Designing a minibinder against acyl carrier protein

The target is acyl carrier protein from Oleidesulfovibrio alaskensis.

Target sequence: MSVEEKVKKIIMDQLGVSAEEVKPEASFVEDLGADSLDLTELIMAMEEEFGTEIDDDDAQKILKVKDAIDYIAGKQ

Starting binder sequence: PPPGSPAGRRERERALDDILARNSRELLQLGRRVKAGDPDARRGLDALVRTLDAAHAIMPSPKLVRLRRRVLEMKDRAQ

Predicted starting complex, target first:
Amino acid sequence: MSVEEKVKKIIMDQLGVSAEEVKPEASFVEDLGADSLDLTELIMAMEEEFGTEIDDDDAQKILKVKDAIDYIAGKQ
Amino acid sequence: PPPGSPAGRRERERALDDILARNSRELLQLGRRVKAGDPDARRGLDALVRTLDAAHAIMPSPKLVRLRRRVLEMKDRAQ
């Protein structure tokens, strides 16, 4: 699977949302209903899947689906 | 503002969100230490469970129960 497909699957699994809801412009908090624990689990799942560490400064910039995809793509 | 008012509810929700954010961040840091094989991370996870239990006793919330469960899951991975 591509980076985009893997990141979308993680988001769908962690937040319990459909593929149609996981649009690039969708906000995790405002659109997908994520709380602070959900965001922490998303970060942890992405770190494990992609073998990277997402520091707190970078994690704070990951607000939308596109942000997560772009971040991981830039690390690969 | 009075606790039952809309403003009082917003204040409690902000306080809960702050507690969740701080302790979720601690869980993330402890998880990184577990991944790195730090044997002291388990002690930190134990302390975090106690912190969440104390917070839940004061401000009961399903979100605190969920975070606590996630901490326990991380403890199992630390073994």
């Amino acid at each position: 699977m591509s980076v985009e497909e893997k990141v979308k699957k993680i988001i769908m699994d962690q937040l319990g949302v459909s593929a149609e809801e996981v649009k690039p412009e969708a906000s995790f908090v405002e659109d997908l209903g994520a709380d602070s624990l959900d965001l922490t689990e998303l970060i942890m799942a992405m770190e494990e899947e992609f073998g990277t560490e997402i520091d707190d400064d970078d994690a704070q910039k990951i607000l939308k689906v596109k942000d997560a995809i772009d971040y991981i793509a830039g690390k690969q | 503002p009075p606790p039952g008012s809309p403003a009082g509810r917003r204040e409690r929700e902000r306080a809960l969100d702050d507690i969740l954010a701080r302790n979720s961040r601690e869980l993330l840091q402890l998880g990184r230490r577990v991944k790195a094989g730090d044997p002291d991370a388990r002690r930190g996870l134990d302390a975090l469970v106690r912190t969440l239990d104390a917070a839940h006793a004061i401000m009961p919330s399903p979100k605190l129960v969920r975070l606590r469960r996630r901490v326990l899951e991380m403890k199992d991975r630390a073994q």

All structures and binding outcomes here are computed predictions, and none has been measured in an experiment.

Trial 1 makes Met74Leu in the binder's third helix, where the methionine grazes target Met44. With this change, the binder likely ranks alongside the starting design, which remains the reference. Leu74 has no lasting target contact, and binder Arg77 loses its salt bridge to target Glu48, suggesting that this bridge contributes little.

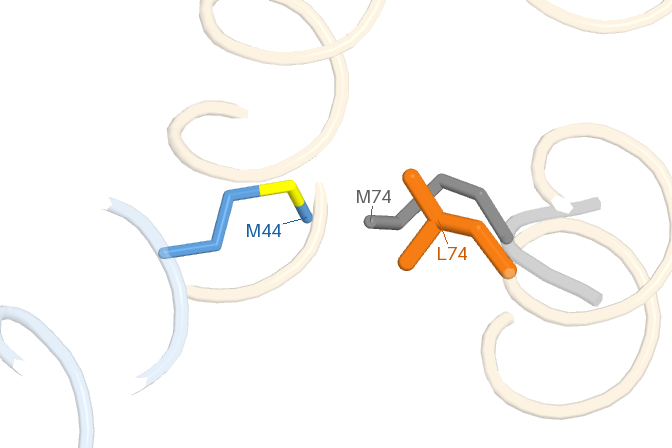
Met74Leu near target Met44, with the old side chain in gray, the new one in orange and the target in blue. Here and below, any dashes link polar atoms that lie close in one sampled model; the text goes by what most predictions agree on, which may be fewer bonds.

Trial 2 makes Arg32His in the binder's first helix. The arginine forms salt bridges with target Glu47 and Glu53, lies against Glu53 and hydrogen-bonds to the Ile54 backbone. Versus the reference, the variant is probably a far stronger binder, and it becomes the new reference. His32 hydrogen-bonds to target Glu47 and still rests on Glu53, while binder Arg25 gains packing against target Asp56. A compact ring may fit this acidic patch better than a long, charged side chain.

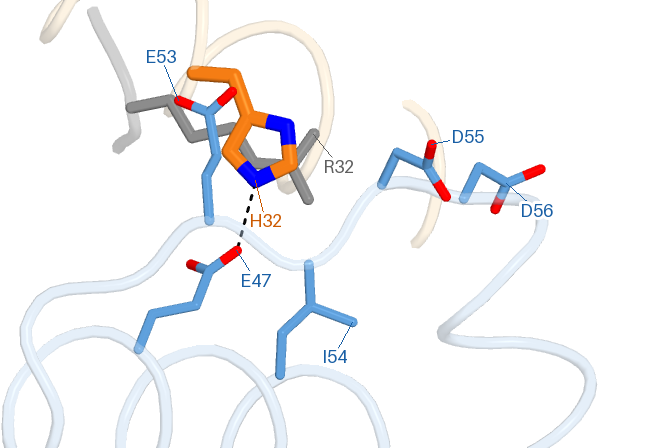
Arg32His beside target Glu47, Glu53 and Ile54.

Trial 3 makes Leu16Val, at a first-helix position with no persistent target contact. The change makes predicted binding stronger and is carried forward. Val16 also stays off the target, but binder Leu20 now meets target Asp35 and Ser36, and binder Ser24 meets Ser36. Binder Arg25 stops packing against target Asp56, and salt bridges from binder Lys63 to target Asp35 and binder Arg66 to target Glu41 disappear. The benefit seems indirect, perhaps a reseating of the first helix.

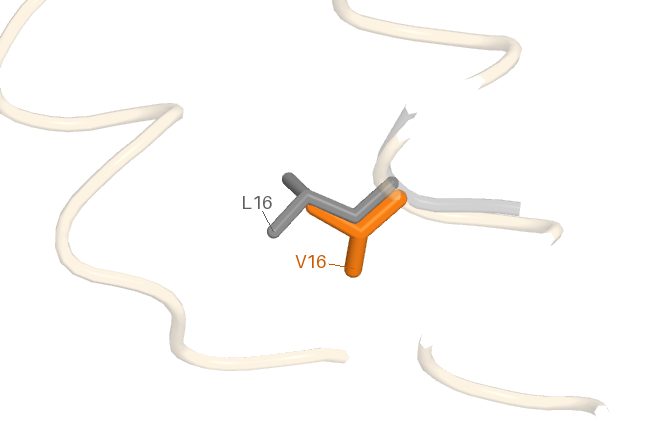
Leu16Val, with no target residue near enough to draw.

Trial 4 combines Leu27Ala, His32Arg and Arg70Trp. Binder Leu27 brushes target Leu37 and Met44, and binder His32 engages target Glu47 and Glu53. On the binder's third helix, Arg70 lies against target Leu37 and Glu41, forming a salt bridge with the latter. With these changes, the binder likely ranks far below the reference. No reliable bound arrangement emerges, so contacts cannot explain the loss.

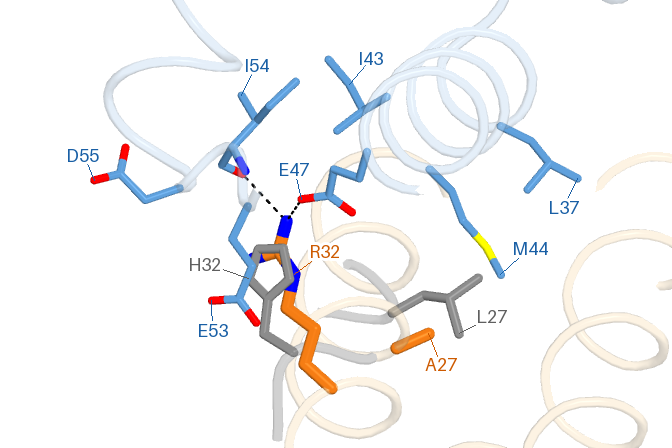
His32Arg and Leu27Ala with target Leu37, Met44, Glu47 and Glu53.

Trial 5 makes Leu28Tyr in the first helix, where the leucine rests on target Ile43. Versus the reference, this variant is probably the weaker binder. Tyr28 reaches target Thr40, Ile43, Met44, Glu47 and Ala59, and hydrogen-bonds to Glu47 and the Ile54 backbone. However, binder Ser24 loses its contact with target Ser36 and its backbone hydrogen bond to Thr40. The larger ring may gain its contacts by displacing the helix.

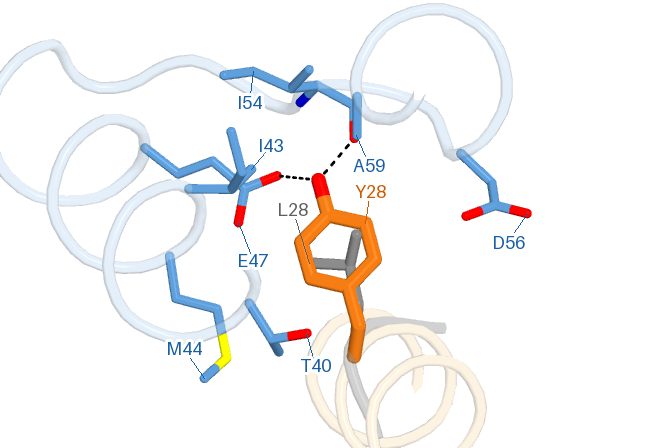
Leu28Tyr among target Thr40, Ile43, Met44, Glu47 and Ile54.

Trial 6 combines Arg25Met, Arg66Lys and Leu67Ala. Binder Arg25 pairs with target Asp56. In the binder's third helix, Arg66 forms salt bridges with target Asp35 and Asp38, and both it and its neighbor Leu67 press on target Leu37. The changes make predicted binding far weaker. Lys66 keeps the arginine's contacts, Met25 touches Asp56 without a charge pair, and Ala67 hardly reaches Leu37. Lost nonpolar cover is one plausible cause, though no change is isolated.

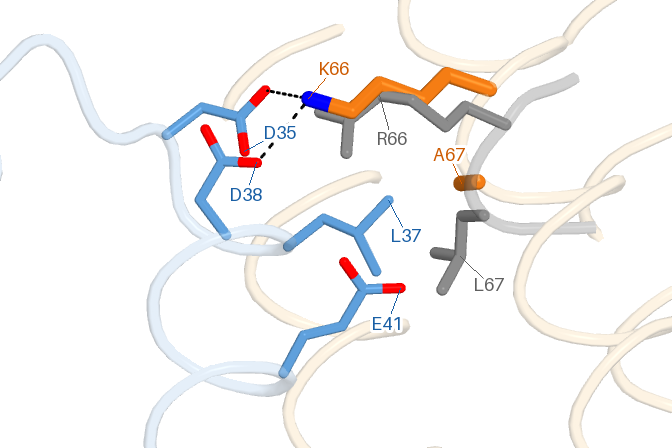
Arg66Lys and Leu67Ala near target Asp35, Leu37 and Asp38.

Trial 7 makes Leu20Ile, where the first-helix leucine sits against target Asp35 and Ser36. With this change, the binder likely ranks below the reference. Ile20 only skims target Ser36 and Leu37, binder Ser24 loses its hold on target Ser36 and Thr40, and binder Arg70 leaves target Leu37. Branching next to the backbone may spoil the fit, despite the unchanged size.

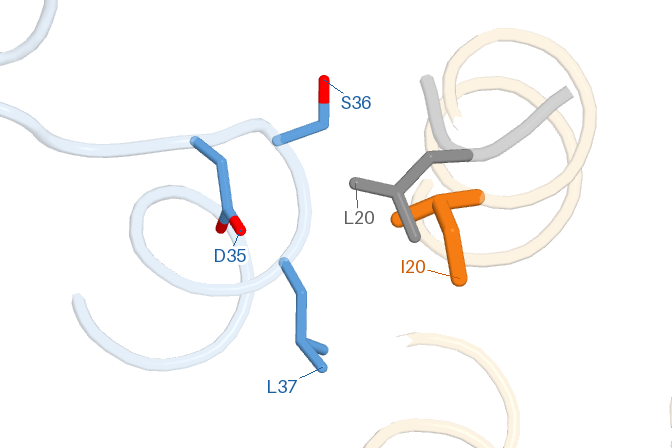
Leu20Ile beside target Asp35, Ser36 and Leu37.

Trial 8 makes Gln29Arg, where the first-helix glutamine lightly touches target Asp56. Versus the reference, the variant is probably an equally good binder, and the reference stays. Arg29 forms a salt bridge with Asp56, but the attraction may only repay the cost of stripping water from the charges.

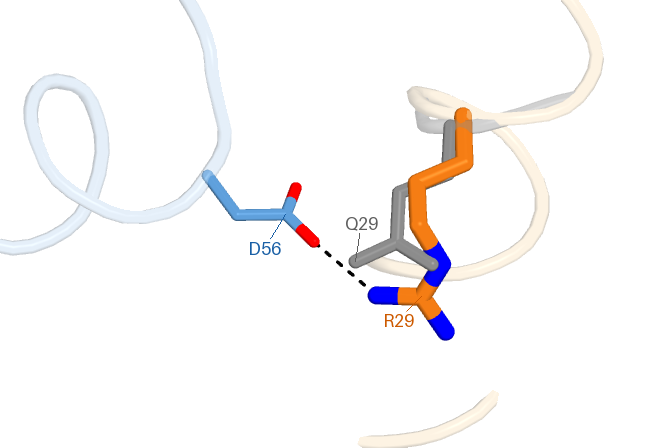
Gln29Arg next to target Asp56.

Trial 9 combines Leu20Val, Ser24Val and Leu28Arg along the first helix. The original residues meet target Asp35 and Ser36, Ser36 and Thr40, and Ile43, respectively. Together the changes make modelled binding far weaker. Val20 scarcely reaches target Ser36, and Val24 lies against target Leu37 and Thr40 without the backbone hydrogen bond. Arg28 gives up target Ile43 while gaining contacts that include salt bridges to Glu47 and Asp56. The new charge pairs apparently cannot replace the original fit.

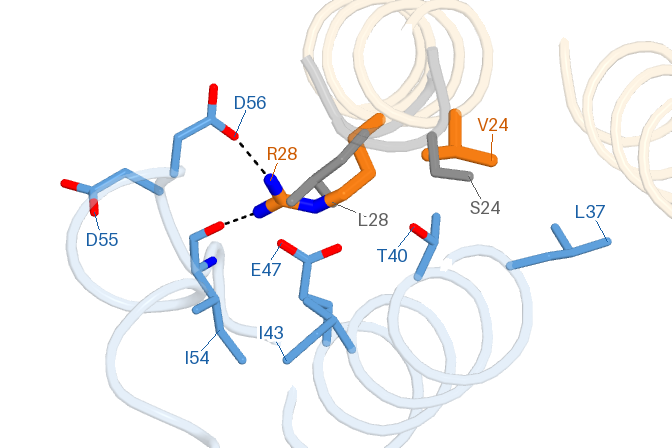
Leu28Arg and Ser24Val with target Leu37, Thr40, Glu47 and Asp56.

Trial 10 makes Arg66Met, replacing the arginine that bridges target Asp35 and Asp38 and leans on Leu37. With this change, the binder likely ranks below the reference. Met66 keeps the Leu37 contact but cannot form salt bridges, which suggests that positive charge matters here.

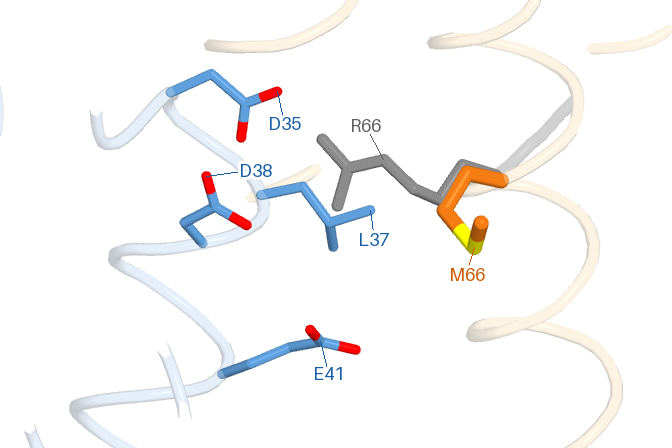
Arg66Met beside target Asp35, Leu37 and Asp38.

Trial 11 makes Lys63Ile, where the third-helix lysine grazes target Asp35. Versus the reference, this variant is probably the weaker binder. Ile63 grazes the same residue, so the contacts offer no explanation, although longer-range attraction to the acidic surface may be lost.

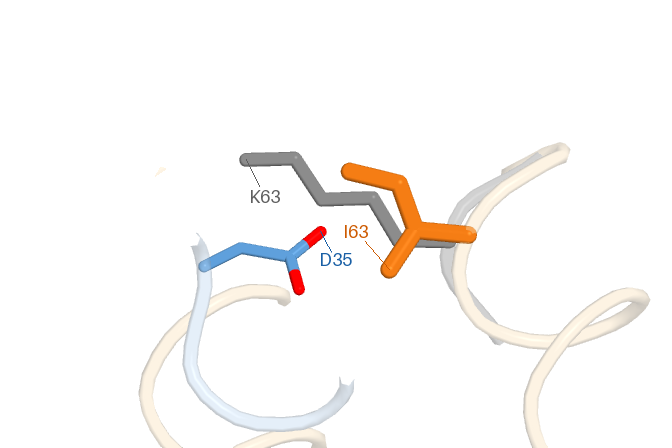
Lys63Ile near target Asp35.

Trial 12 makes Leu20Ala, shortening the side chain that rests on target Asp35 and Ser36. The change makes predicted binding far weaker. Ala20 retains only a faint touch on Ser36, presumably because a methyl group is too small to cover this surface.

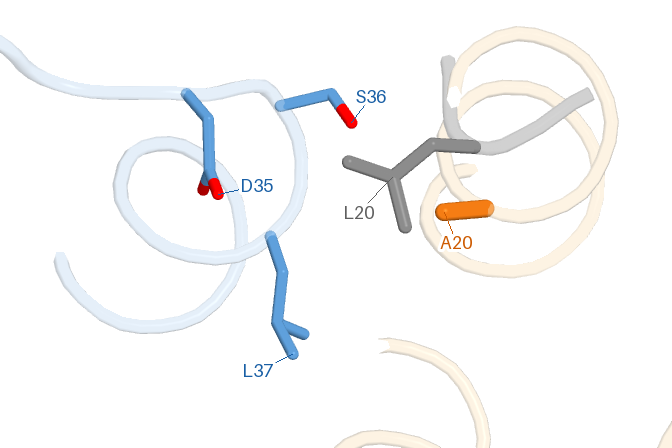
Leu20Ala beside target Asp35, Ser36 and Leu37.

Trial 13 makes Leu28Gly at the binder's contact with target Ile43. With this change, the binder likely ranks far below the reference. Gly28 merely brushes target Thr40, though binder Gln29 and His32 gain hydrogen bonds to target Asp56 and Glu53, respectively. Lost nonpolar packing and glycine's tendency to loosen helices could both contribute.

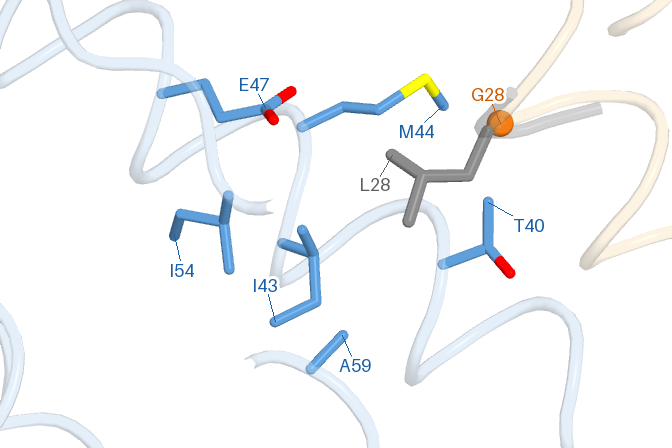
Leu28Gly with target Thr40, Ile43 and Met44.

Trial 14 combines Leu20Met, Leu27Ile and Arg70Asn. Binder Leu20 covers target Asp35 and Ser36, binder Leu27 skims target Leu37 and Met44, and binder Arg70 engages target Leu37 and Glu41. Versus the reference, the variant is probably a far weaker binder. It cannot be placed on the target with confidence. As in trial 4, positions 27 and 70 both change, hinting that at least one is important.

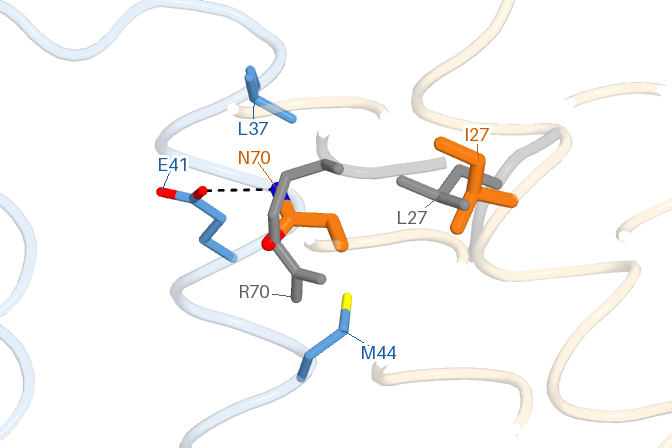
Arg70Asn and Leu27Ile near target Leu37, Glu41 and Met44.

Trial 15 makes Met74Val at the glancing contact with target Met44. The change makes computed binding weaker. Val74 has no sustained target contact, but neither does the leucine tolerated in trial 1, on an earlier reference. Valine's poorer suitability for helices may be the difference.

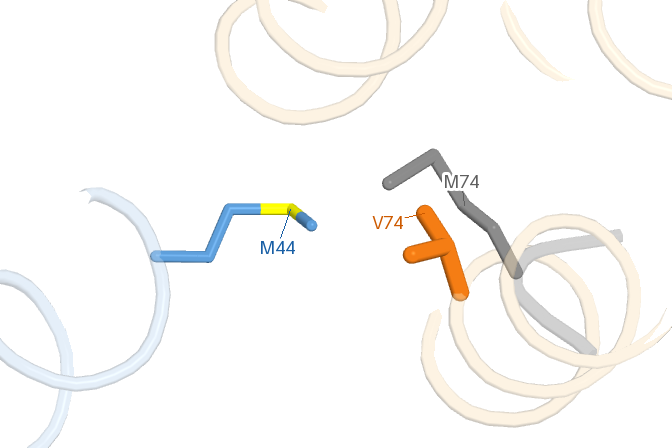
Met74Val near target Met44.

Trial 16 makes Leu67Val, where the leucine presses on target Leu37. With this change, the binder likely ranks far below the reference. Val67 still meets Leu37, while binder Leu20 loses its packing against target Ser36. The shorter, branched side chain may alter how the helices sit, though the contacts change little for so large a drop.

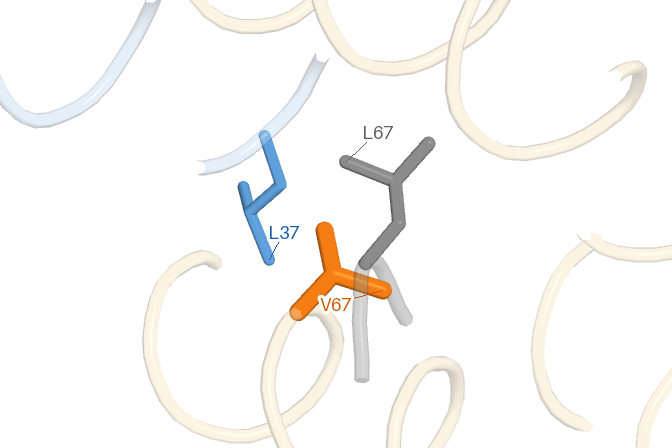
Leu67Val beside target Leu37.

Trial 17 makes His32Arg alone, where the histidine hydrogen-bonds to target Glu47 and rests on Glu53. Versus the reference, this variant is probably a far weaker binder. Arg32 recovers its salt bridges to both and its bond to the target Ile54 backbone, but binder Ser24 loses its backbone hydrogen bond to target Thr40. The result agrees with trial 2, and suggests that accommodating arginine costs fit elsewhere.

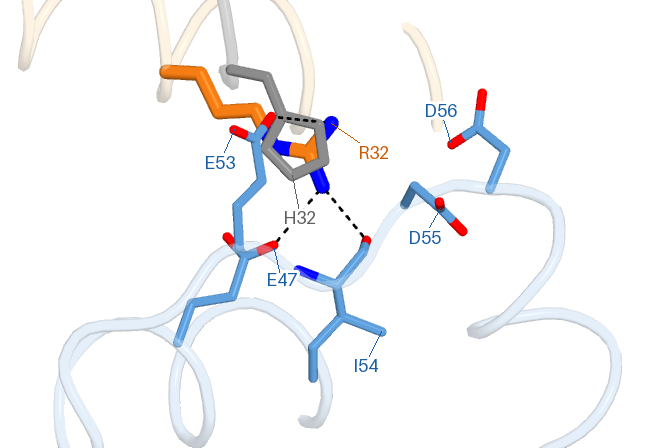
His32Arg beside target Glu47, Glu53 and Ile54.

Trial 18 combines Ala21Ser, Arg66Ile and Met74Ile. Binder Ala21 and Met74 lightly touch target Ser36 and Met44, respectively, while binder Arg66 engages target Asp35, Leu37 and Asp38. The changes make predicted binding far weaker. Ser21 and Ile74 stay marginal, and Ile66 keeps only target Leu37. Binder Lys63 gains a salt bridge to target Asp35, but binder Leu20 and Ser24 lose their packing around target Ser36. That loss and the missing Arg66 bridges may add together.

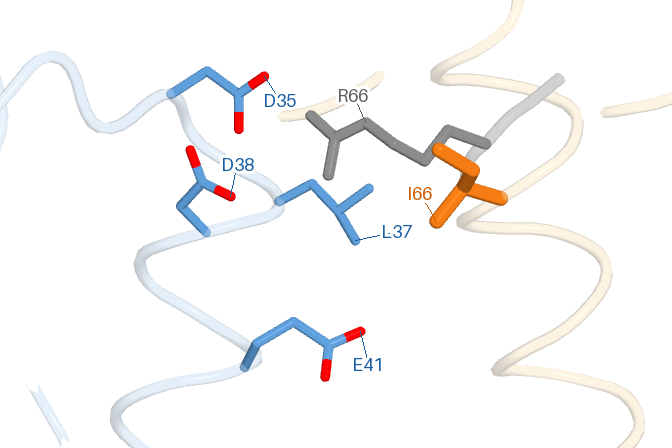
Arg66Ile beside target Asp35, Leu37 and Asp38.

Trial 19 combines Leu20Tyr, Arg69Glu and Lys75Arg. Binder Leu20 lies on target Asp35 and Ser36, while the two third-helix residues have no stable target contact. With these changes, the binder likely ranks above the reference and replaces it. Tyr20 keeps the leucine's packing, extends it to target Leu37 and hydrogen-bonds to Asp35, whereas Glu69 and Arg75 stay off the target. The tyrosine is a plausible source of the gain, but it is not tested alone.

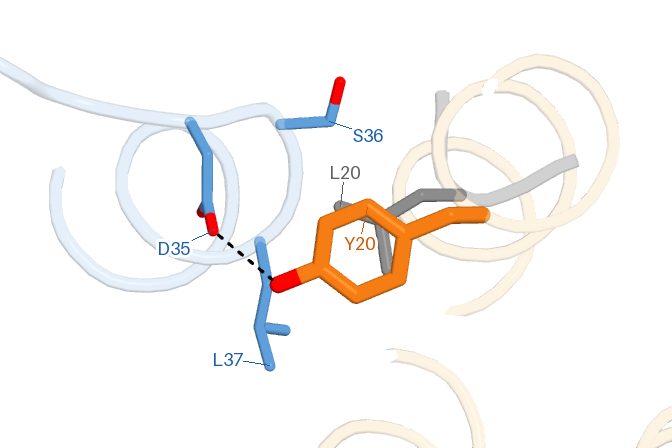
Leu20Tyr beside target Asp35, Ser36 and Leu37.

The best design overall carries Leu16Val, Leu20Tyr, Arg32His, Arg69Glu and Lys75Arg. It is predicted to bind far better than the start, with a confidently modelled interface.

Final binder sequence: PPPGSPAGRRERERAVDDIYARNSRELLQLGHRVKAGDPDARRGLDALVRTLDAAHAIMPSPKLVRLRERVLEMRDRAQ

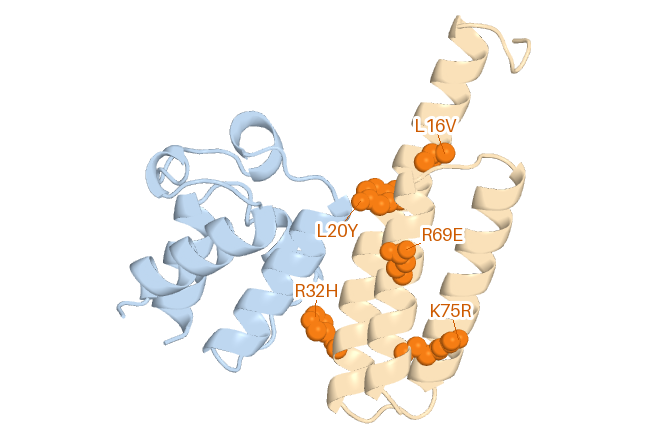
The final complex, with the target in pale blue, the binder in pale orange and side chains that differ from the start as orange spheres.

The predictions favor a binder that surrounds target Leu37 with close packing and pairs with the acidic residues beside it. On the binder's third helix, that means leucine at 67 and a positive side chain at 66, where arginine reaches target Asp35 and Asp38. Binder Arg70 pairs with target Glu41 and seems worth keeping, though it is never changed alone.

On the binder's first helix, the predictions favor a large side chain at 20 over target Asp35 and Ser36, either leucine or, in the best design, tyrosine. They also favor leucine at 28 against target Ile43, histidine over arginine at 32 beside target Glu47 and Glu53, and valine at 16, outside the interface. The best design keeps the small Ser24 close to target Ser36 and Thr40.

The predictions disfavor shrinking binder positions 20, 28 or 67, placing isoleucine at 20, tyrosine at 28 or valine at 74, and exchanging the charge at 63 or 66 for a nonpolar side chain. Although the target surface is acidic, an added salt bridge does not by itself improve predicted binding, and the fit of the helices appears to matter more.